Variants of a minibinder against PatD

The binder covers a long, mostly helical face of PatD, the heterocyst frequency control protein of Nostocaceae. Leucines, alanines and histidines line the middle of this surface, with charged residues toward one end and an aromatic cluster at the other. All structures and binding changes here are computed from modelled interfaces rather than measured.

Target sequence: MLEVNNLFNQIERCSYLKTAQTDNKNIEALADTWNNYLKTLHEAIAESNTAKQIAQRDYEKVQALAIAWEKQMQVALTNSSEEEVRQALAHKQIYTARARQLKTLVERHIIHISTLKTQLAYWENQPYSQVS

Starting binder, 76 residues: MILLERVIKVFEEAVEKLKKRVEEASGEPGDVDHYLARQKLHAVYVSYNQALINLFNGEPEEKVEALIEEMKEYAK

Predicted complex (target, then binder):
Amino acid sequence: MLEVNNLFNQIERCSYLKTAQTDNKNIEALADTWNNYLKTLHEAIAESNTAKQIAQRDYEKVQALAIAWEKQMQVALTNSSEEEVRQALAHKQIYTARARQLKTLVERHIIHISTLKTQLAYWENQPYSQVS
Amino acid sequence: MILLERVIKVFEEAVEKLKKRVEEASGEPGDVDHYLARQKLHAVYVSYNQALINLFNGEPEEKVEALIEEMKEYAK
Repeated sequence: MLEVNNLFNQIERCSYLKTAQTDNKNIEALADTWNNYLKTLHEAIAESNTAKQIAQRDYEKVQALAIAWEKQMQVALTNSSEEEVRQALAHKQIYTARARQLKTLVERHIIHISTLKTQLAYWENQPYSQVS
Repeated sequence: MILLERVIKVFEEAVEKLKKRVEEASGEPGDVDHYLARQKLHAVYVSYNQALINLFNGEPEEKVEALIEEMKEYAK
């Protein structure tokens, strides 16, 4: 019920303790802090979506490289070229490992985006203008 | 020290460090350092927002202090 007031009281108390010469009791400054906080949360969600999309795109590129090297390995096998098989396998293994790392990062971004959205919804559902 | 002030200070320091890592990383496909730095930056945002929610709800200070340490660890 008084949760918005508690946050603002803590911000105001922190500002007051900084100095007696600083005029930081301005209600506009407290409202600006709140609006800036909500803005940064929206920006974090947007940035995390962008980071996820970049990692997903690069995952697809690296996975395609791993597949291409597997194809080269199969060609080398039909040609009985042991050195070419060994080299193609080594490249395939490198790109497969990098693709797994990128996929793990994409999955973590998905989790963080979901959490950030839940946190945003928590704040947006607070009746700070309607506290009774 | 005011707990909210500590949360803000640690958050700002962690974000500054991680943004520098993102800028310094190459960003080439398969360059995990870039993607890891961005993932850690977003994890810091998650911990920061949870700390603010916990403060707003009047949760025990130890829960907020744990989130402060999480932000420090991500930026290590």

Each candidate is made from the working design, the best binder so far, and compared with it. Edits always refer to binder residues.

The first candidate is N49I/F56K, both on the binder's second helix. N49 hydrogen-bonds to target Y37 and touches L41 and Q119, while F56 rests on target Y122, W123 and Q126. The variant is predicted to be strongly affinity-lowering, and no reliable complex emerges. Losing either the hydrogen bond or the aromatic ring could be responsible.

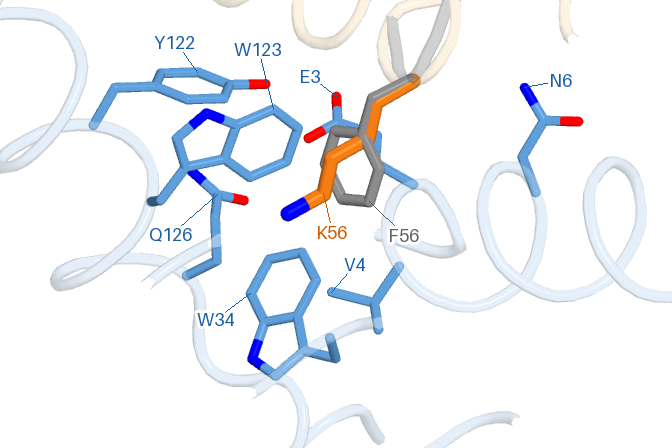
F56K laid onto the earlier pose near target Y122, W123 and Q126, with the old side chain gray, the new one orange and target residues blue. The close-ups each come from a single predicted structure, whose polar contacts are dashed; the text goes by what most predictions agree on, which may be fewer bonds.

P29N replaces a loop proline that lies against target D58. It probably impairs binding severely, and the model cannot place the binder with confidence. Proline restricts the backbone, so asparagine may loosen a loop that helps seat the binder.

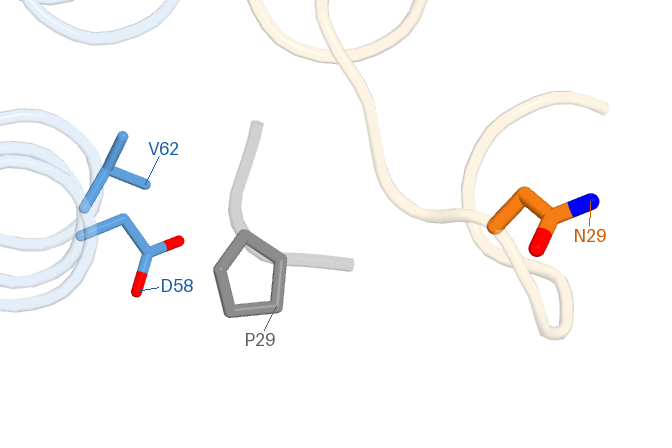
P29N laid onto the earlier pose, beside target D58 and V62.

Y35S removes a second-helix ring that contacts target I54, A55, D58 and L102, along with its hydrogen bond to D58. The edit favors binding in the prediction and enters the working design. Serine only grazes target L102, L105 and H109, while binder L36 gains contact with L105. A smaller residue may let the helix settle better, although binder Q39 and N49 lose some packing.

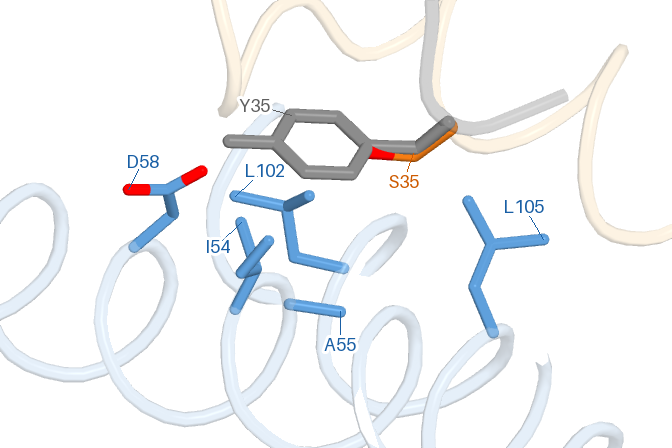
Y35S among target I54, A55, D58, L102 and L105.

F56I changes a ring that now sits against target C14, K18, Y122 and W123. This variant is expected to lose much of its affinity, and it has no dependable bound arrangement. Isoleucine is also hydrophobic, which suggests that the flat shape or reach of the ring matters here.

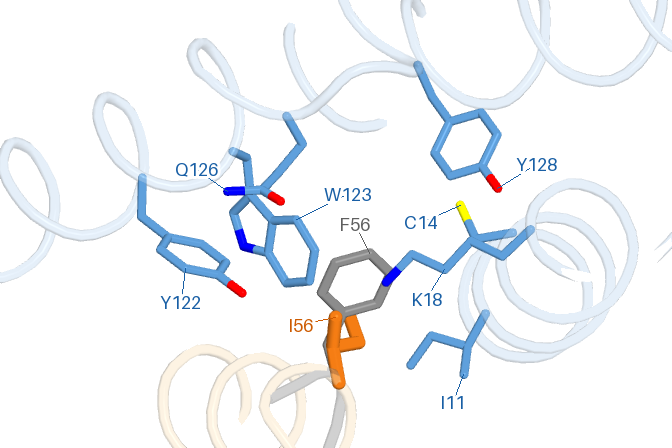
F56I laid onto the earlier pose, near target C14, K18, Y122 and W123.

A43Y/V46Y puts tyrosines midway along the second helix. A43 brushes target H112, while V46 nestles against target H112, T115 and L116 and has a backbone hydrogen bond with Q119. This binder is modelled as engaging PatD far less tightly than the working design does. No convincing complex forms, plausibly because there is too little room for the added bulk.

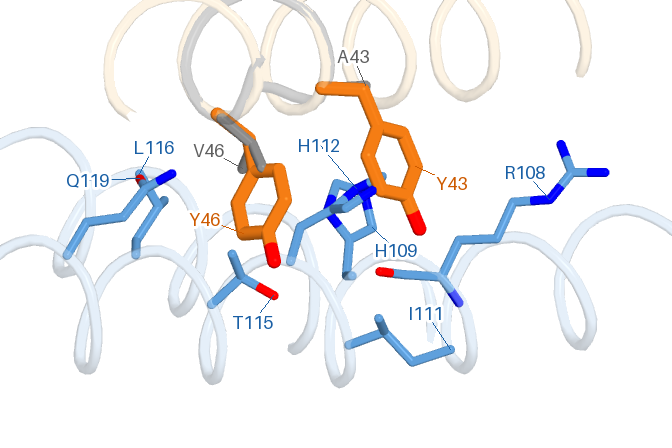
A43Y/V46Y laid onto the earlier pose, facing target H112, T115, L116 and Q119.

Q39S shortens a second-helix glutamine that lies along target L105, R108 and H109 and hydrogen-bonds to H112. The variant is predicted to be affinity-enhancing and is carried forward. Serine only skims those residues, while binder L4 picks up target Y16 and binder F56 picks up target Q10. The smaller side chain may allow a better fit elsewhere.

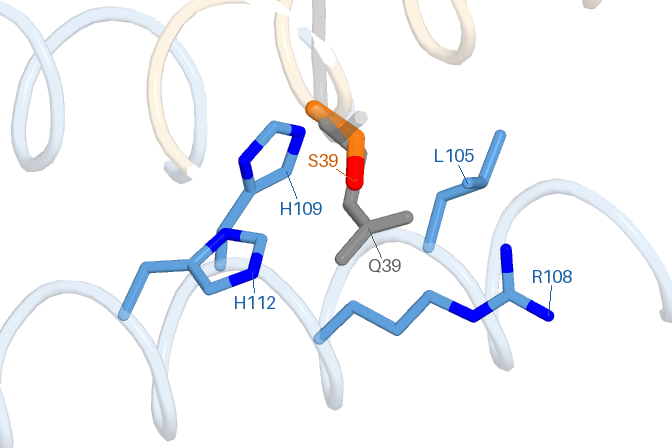
Q39S beside target L105, R108, H109 and H112.

In L4F/I53T, the first-helix leucine touches target Y16, and the second-helix isoleucine sits against target Q119, Y122 and W123. The pair probably impairs binding greatly, leaving the binder's placement uncertain. Smaller, more polar threonine may cover the target's rings poorly, though the phenylalanine could also contribute.

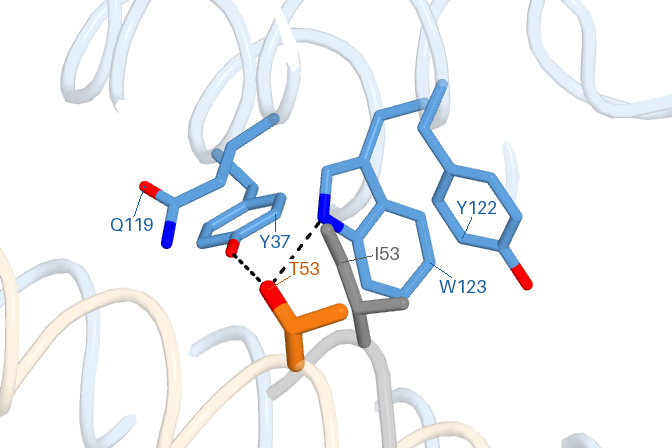
I53T near target Y37, Q119, Y122 and W123.

N57L replaces an asparagine, late in the second helix, that hydrogen-bonds to target Y122. Its computed influence on binding is about neutral, so the working design stands. The binder adopts a different pose, with leucine against target Q119 and W123. Nonpolar contact may offset the lost bond, but the changed pose clouds the comparison.

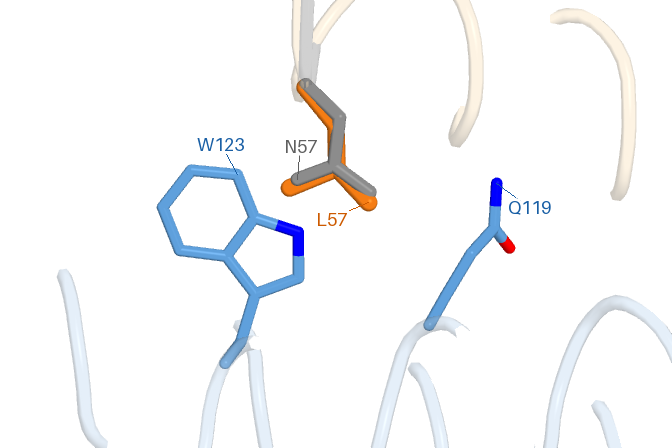
N57L near target Q119 and W123, with the old binder laid onto the new pose.

V32M/S39Q/V46N spans the second helix. V32 contacts target R98, Q101 and L102, S39 skims the patch around target H109, and V46 meets target H112, T115, L116 and Q119. The variant is expected to lose affinity sharply and yields no trustworthy pose. It reverses a favorable edit and puts a polar amide beside target L116, either of which may hurt; methionine's share is unknown.

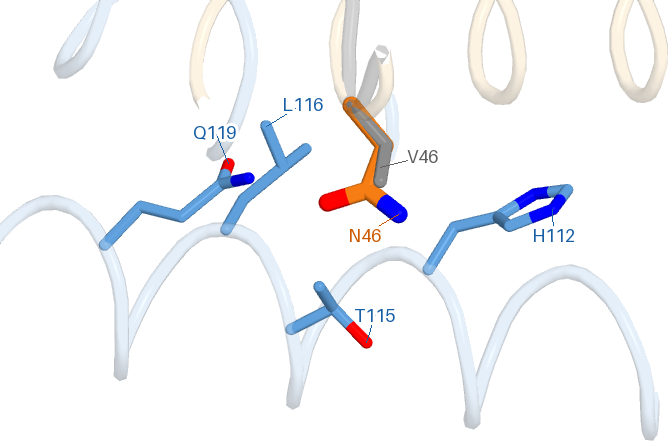
V46N laid onto the earlier pose, against target H112, T115, L116 and Q119.

V32T/S39V/N49M edits the same V32 and S39, together with the asparagine that hydrogen-bonds to target Y37 and touches Q119. This binder is predicted to hold PatD far less tightly than the working design does, and its position is unresolved. Added bulk at 39, added polarity at 32 and the lost amide at 49 are all possible causes.

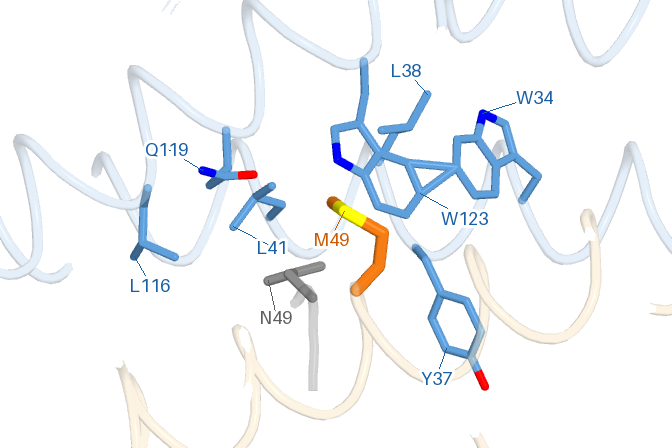
N49M among target Y37, L41, Q119 and W123.

Next is H42A/F56H/N57K. On the second helix, H42 touches target S48 and H112, F56 touches target Q10 and W123, and N57 hydrogen-bonds to target Y122. The variant is computed to be affinity-enhancing and becomes the working design. Alanine retains the H112 contact, and lysine lies against Y122. The new histidine meets target F8, Y122, W123 and Q126 and hydrogen-bonds to Y122. A polar ring plausibly suits this aromatic cluster, but no single edit can take the credit.

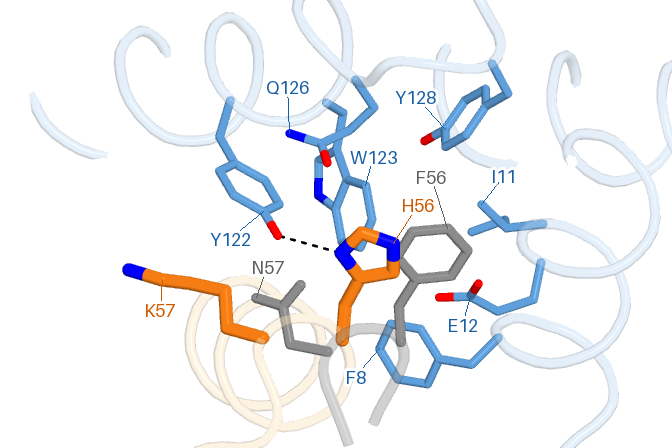
F56H/N57K with target F8, Y122, W123 and Q126.

In I2S/R38M/A43G, I2 near the binder's N-terminus brushes target N5, second-helix R38 rests on target A51 and I54, and A43 grazes target H112. The edits probably make little difference to binding and are not kept. Serine has no stable partner, methionine retains A51, glycine still grazes H112, and binder L4 gains target L7. The lost contacts may be minor or compensated.

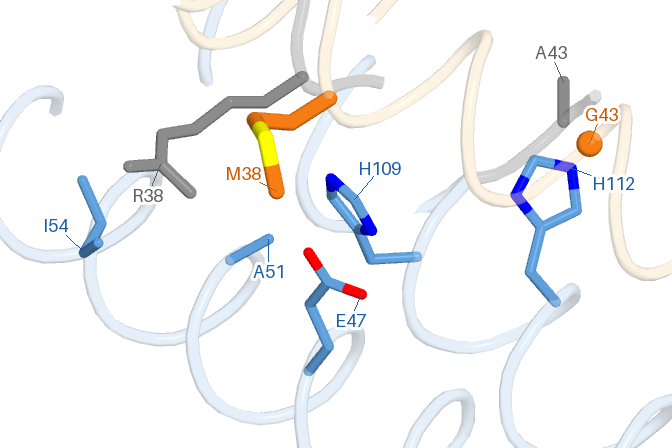
R38M/A43G near target E47, A51, I54 and H112.

L4E/I53Y changes a leucine now against target F8 and the isoleucine against target Q119, Y122 and W123. The pair strongly disfavors binding in the model. Glutamate finds no lasting contact, and tyrosine only brushes target E3 and V4. The pose shifts, bringing binder L41 and A42 onto target E47 and taking binder V46 off target T115 and L116. As with L4F/I53T, a poor fit at 53 is plausible but cannot be separated from the edit at 4.

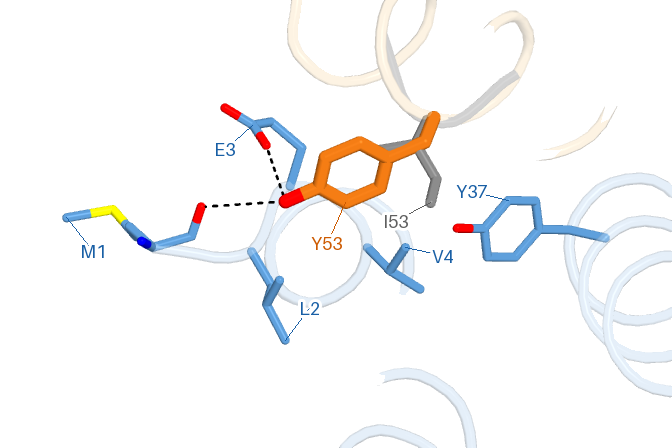
I53Y near target E3, V4 and Y37, with the old binder laid onto the new pose.

I2S/D31L alters loop residues that lightly touch target N5 and D58, respectively. The variant is expected to gain affinity, and both edits are kept. Neither new residue contacts the target consistently. Binder H56 gains a hydrogen bond to target Y128, while binder N49 loses its bond to target Y37 and its contact with Q119. Removing a negative charge near D58 may ease repulsion, but the contacts do not clearly explain the gain.

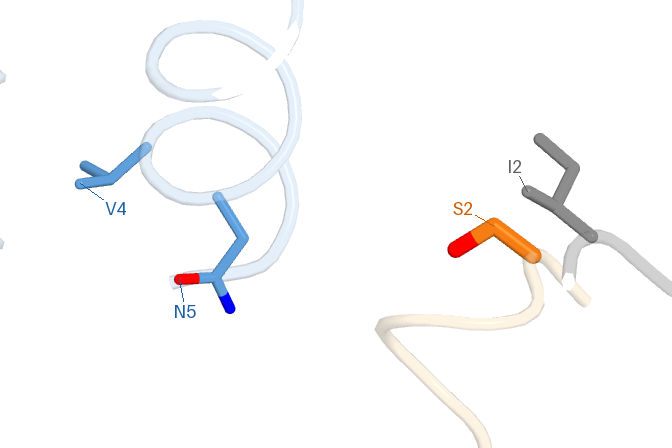
I2S beside target V4 and N5.

A42T enlarges the alanine that rests on target H112. This binder is predicted to engage PatD about as tightly as the working design does, so alanine stays. Threonine keeps H112 and hydrogen-bonds to target S48 and H109, while binder Y45 gains a hydrogen bond to target E47. The new bonds may only repay the cost of stripping water from these polar groups.

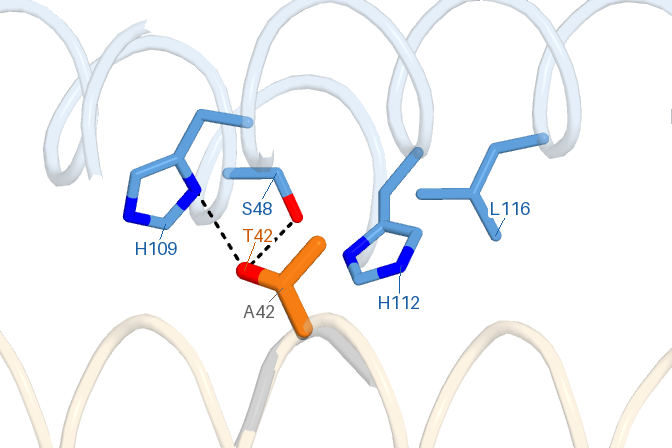
A42T among target S48, H109, H112 and L116.

S35W/R38L replaces a serine lightly touching the patch around target A55 and L102, and an arginine that now forms a salt bridge with target E47 while lying on A51 and I54. The variant is predicted to be strongly affinity-lowering. Tryptophan contacts target A51, I54, A55, L102 and L105 and hydrogen-bonds to D58, but leucine scarcely reaches target A51 and H109. The pose shifts, and binder L36 loses target L105, although binder N49 regains its bond to target Y37. Bulk at 35 may unseat the helix, consistent with Y35S, and the lost salt bridge may add to the cost.

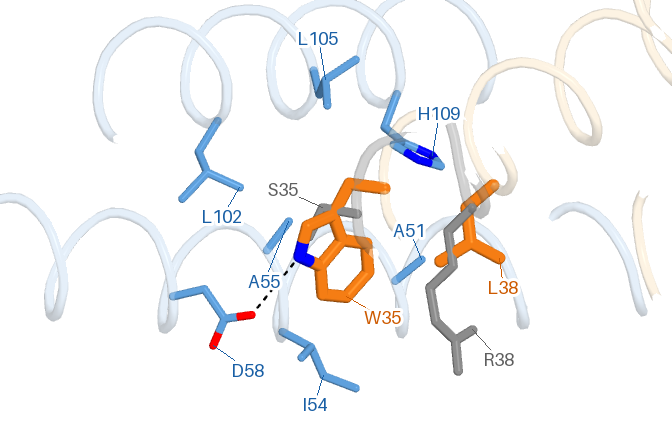
S35W/R38L with target A51, I54, D58, L102 and L105.

The best design overall carries I2S/D31L/Y35S/Q39S/H42A/F56H/N57K. It has a confidently modelled interface and is predicted to bind far better than the start.

Final binder: MSLLERVIKVFEEAVEKLKKRVEEASGEPGLVDHSLARSKLAAVYVSYNQALINLHKGEPEEKVEALIEEMKEYAK

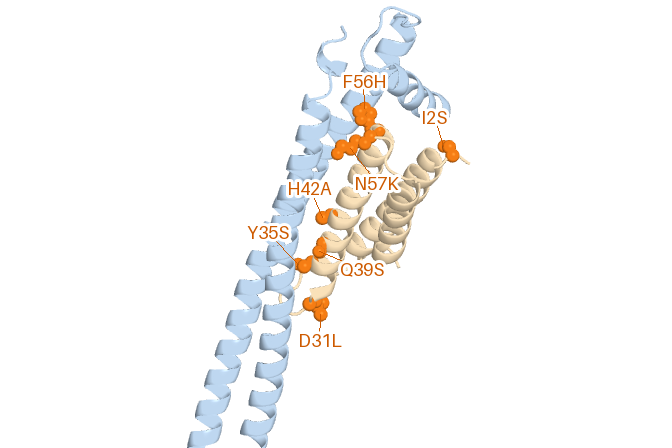
The whole final complex, with the target pale blue, the binder pale orange and side chains that differ from the start as orange spheres.

The predictions favor an interface carried by the binder's second helix. Compact hydrophobic residues suit position 46, against target H112, T115 and L116, and position 53, against target Q119, Y122 and W123, though both are varied only alongside other edits. Position 56 appears to need a ring, with histidine also offering hydrogen bonds to target E12, Y122 and Y128. Small side chains are favored at 35 and 39, where serine outperforms the larger originals, and alanine and threonine serve about equally at 42.

The predictions also favor retaining binder P29 and, less certainly, N49. Binder R38 pairs with target E47, although a variant with methionine there holds level, and position 57 accepts varied chemistry. Edits to avoid include isoleucine at 56 and, judging from combined edits, large rings at 35, 43, 46 or 53 and polar replacements at 46 or 53. Extra contacts and hydrogen bonds do not by themselves improve predicted binding to this surface.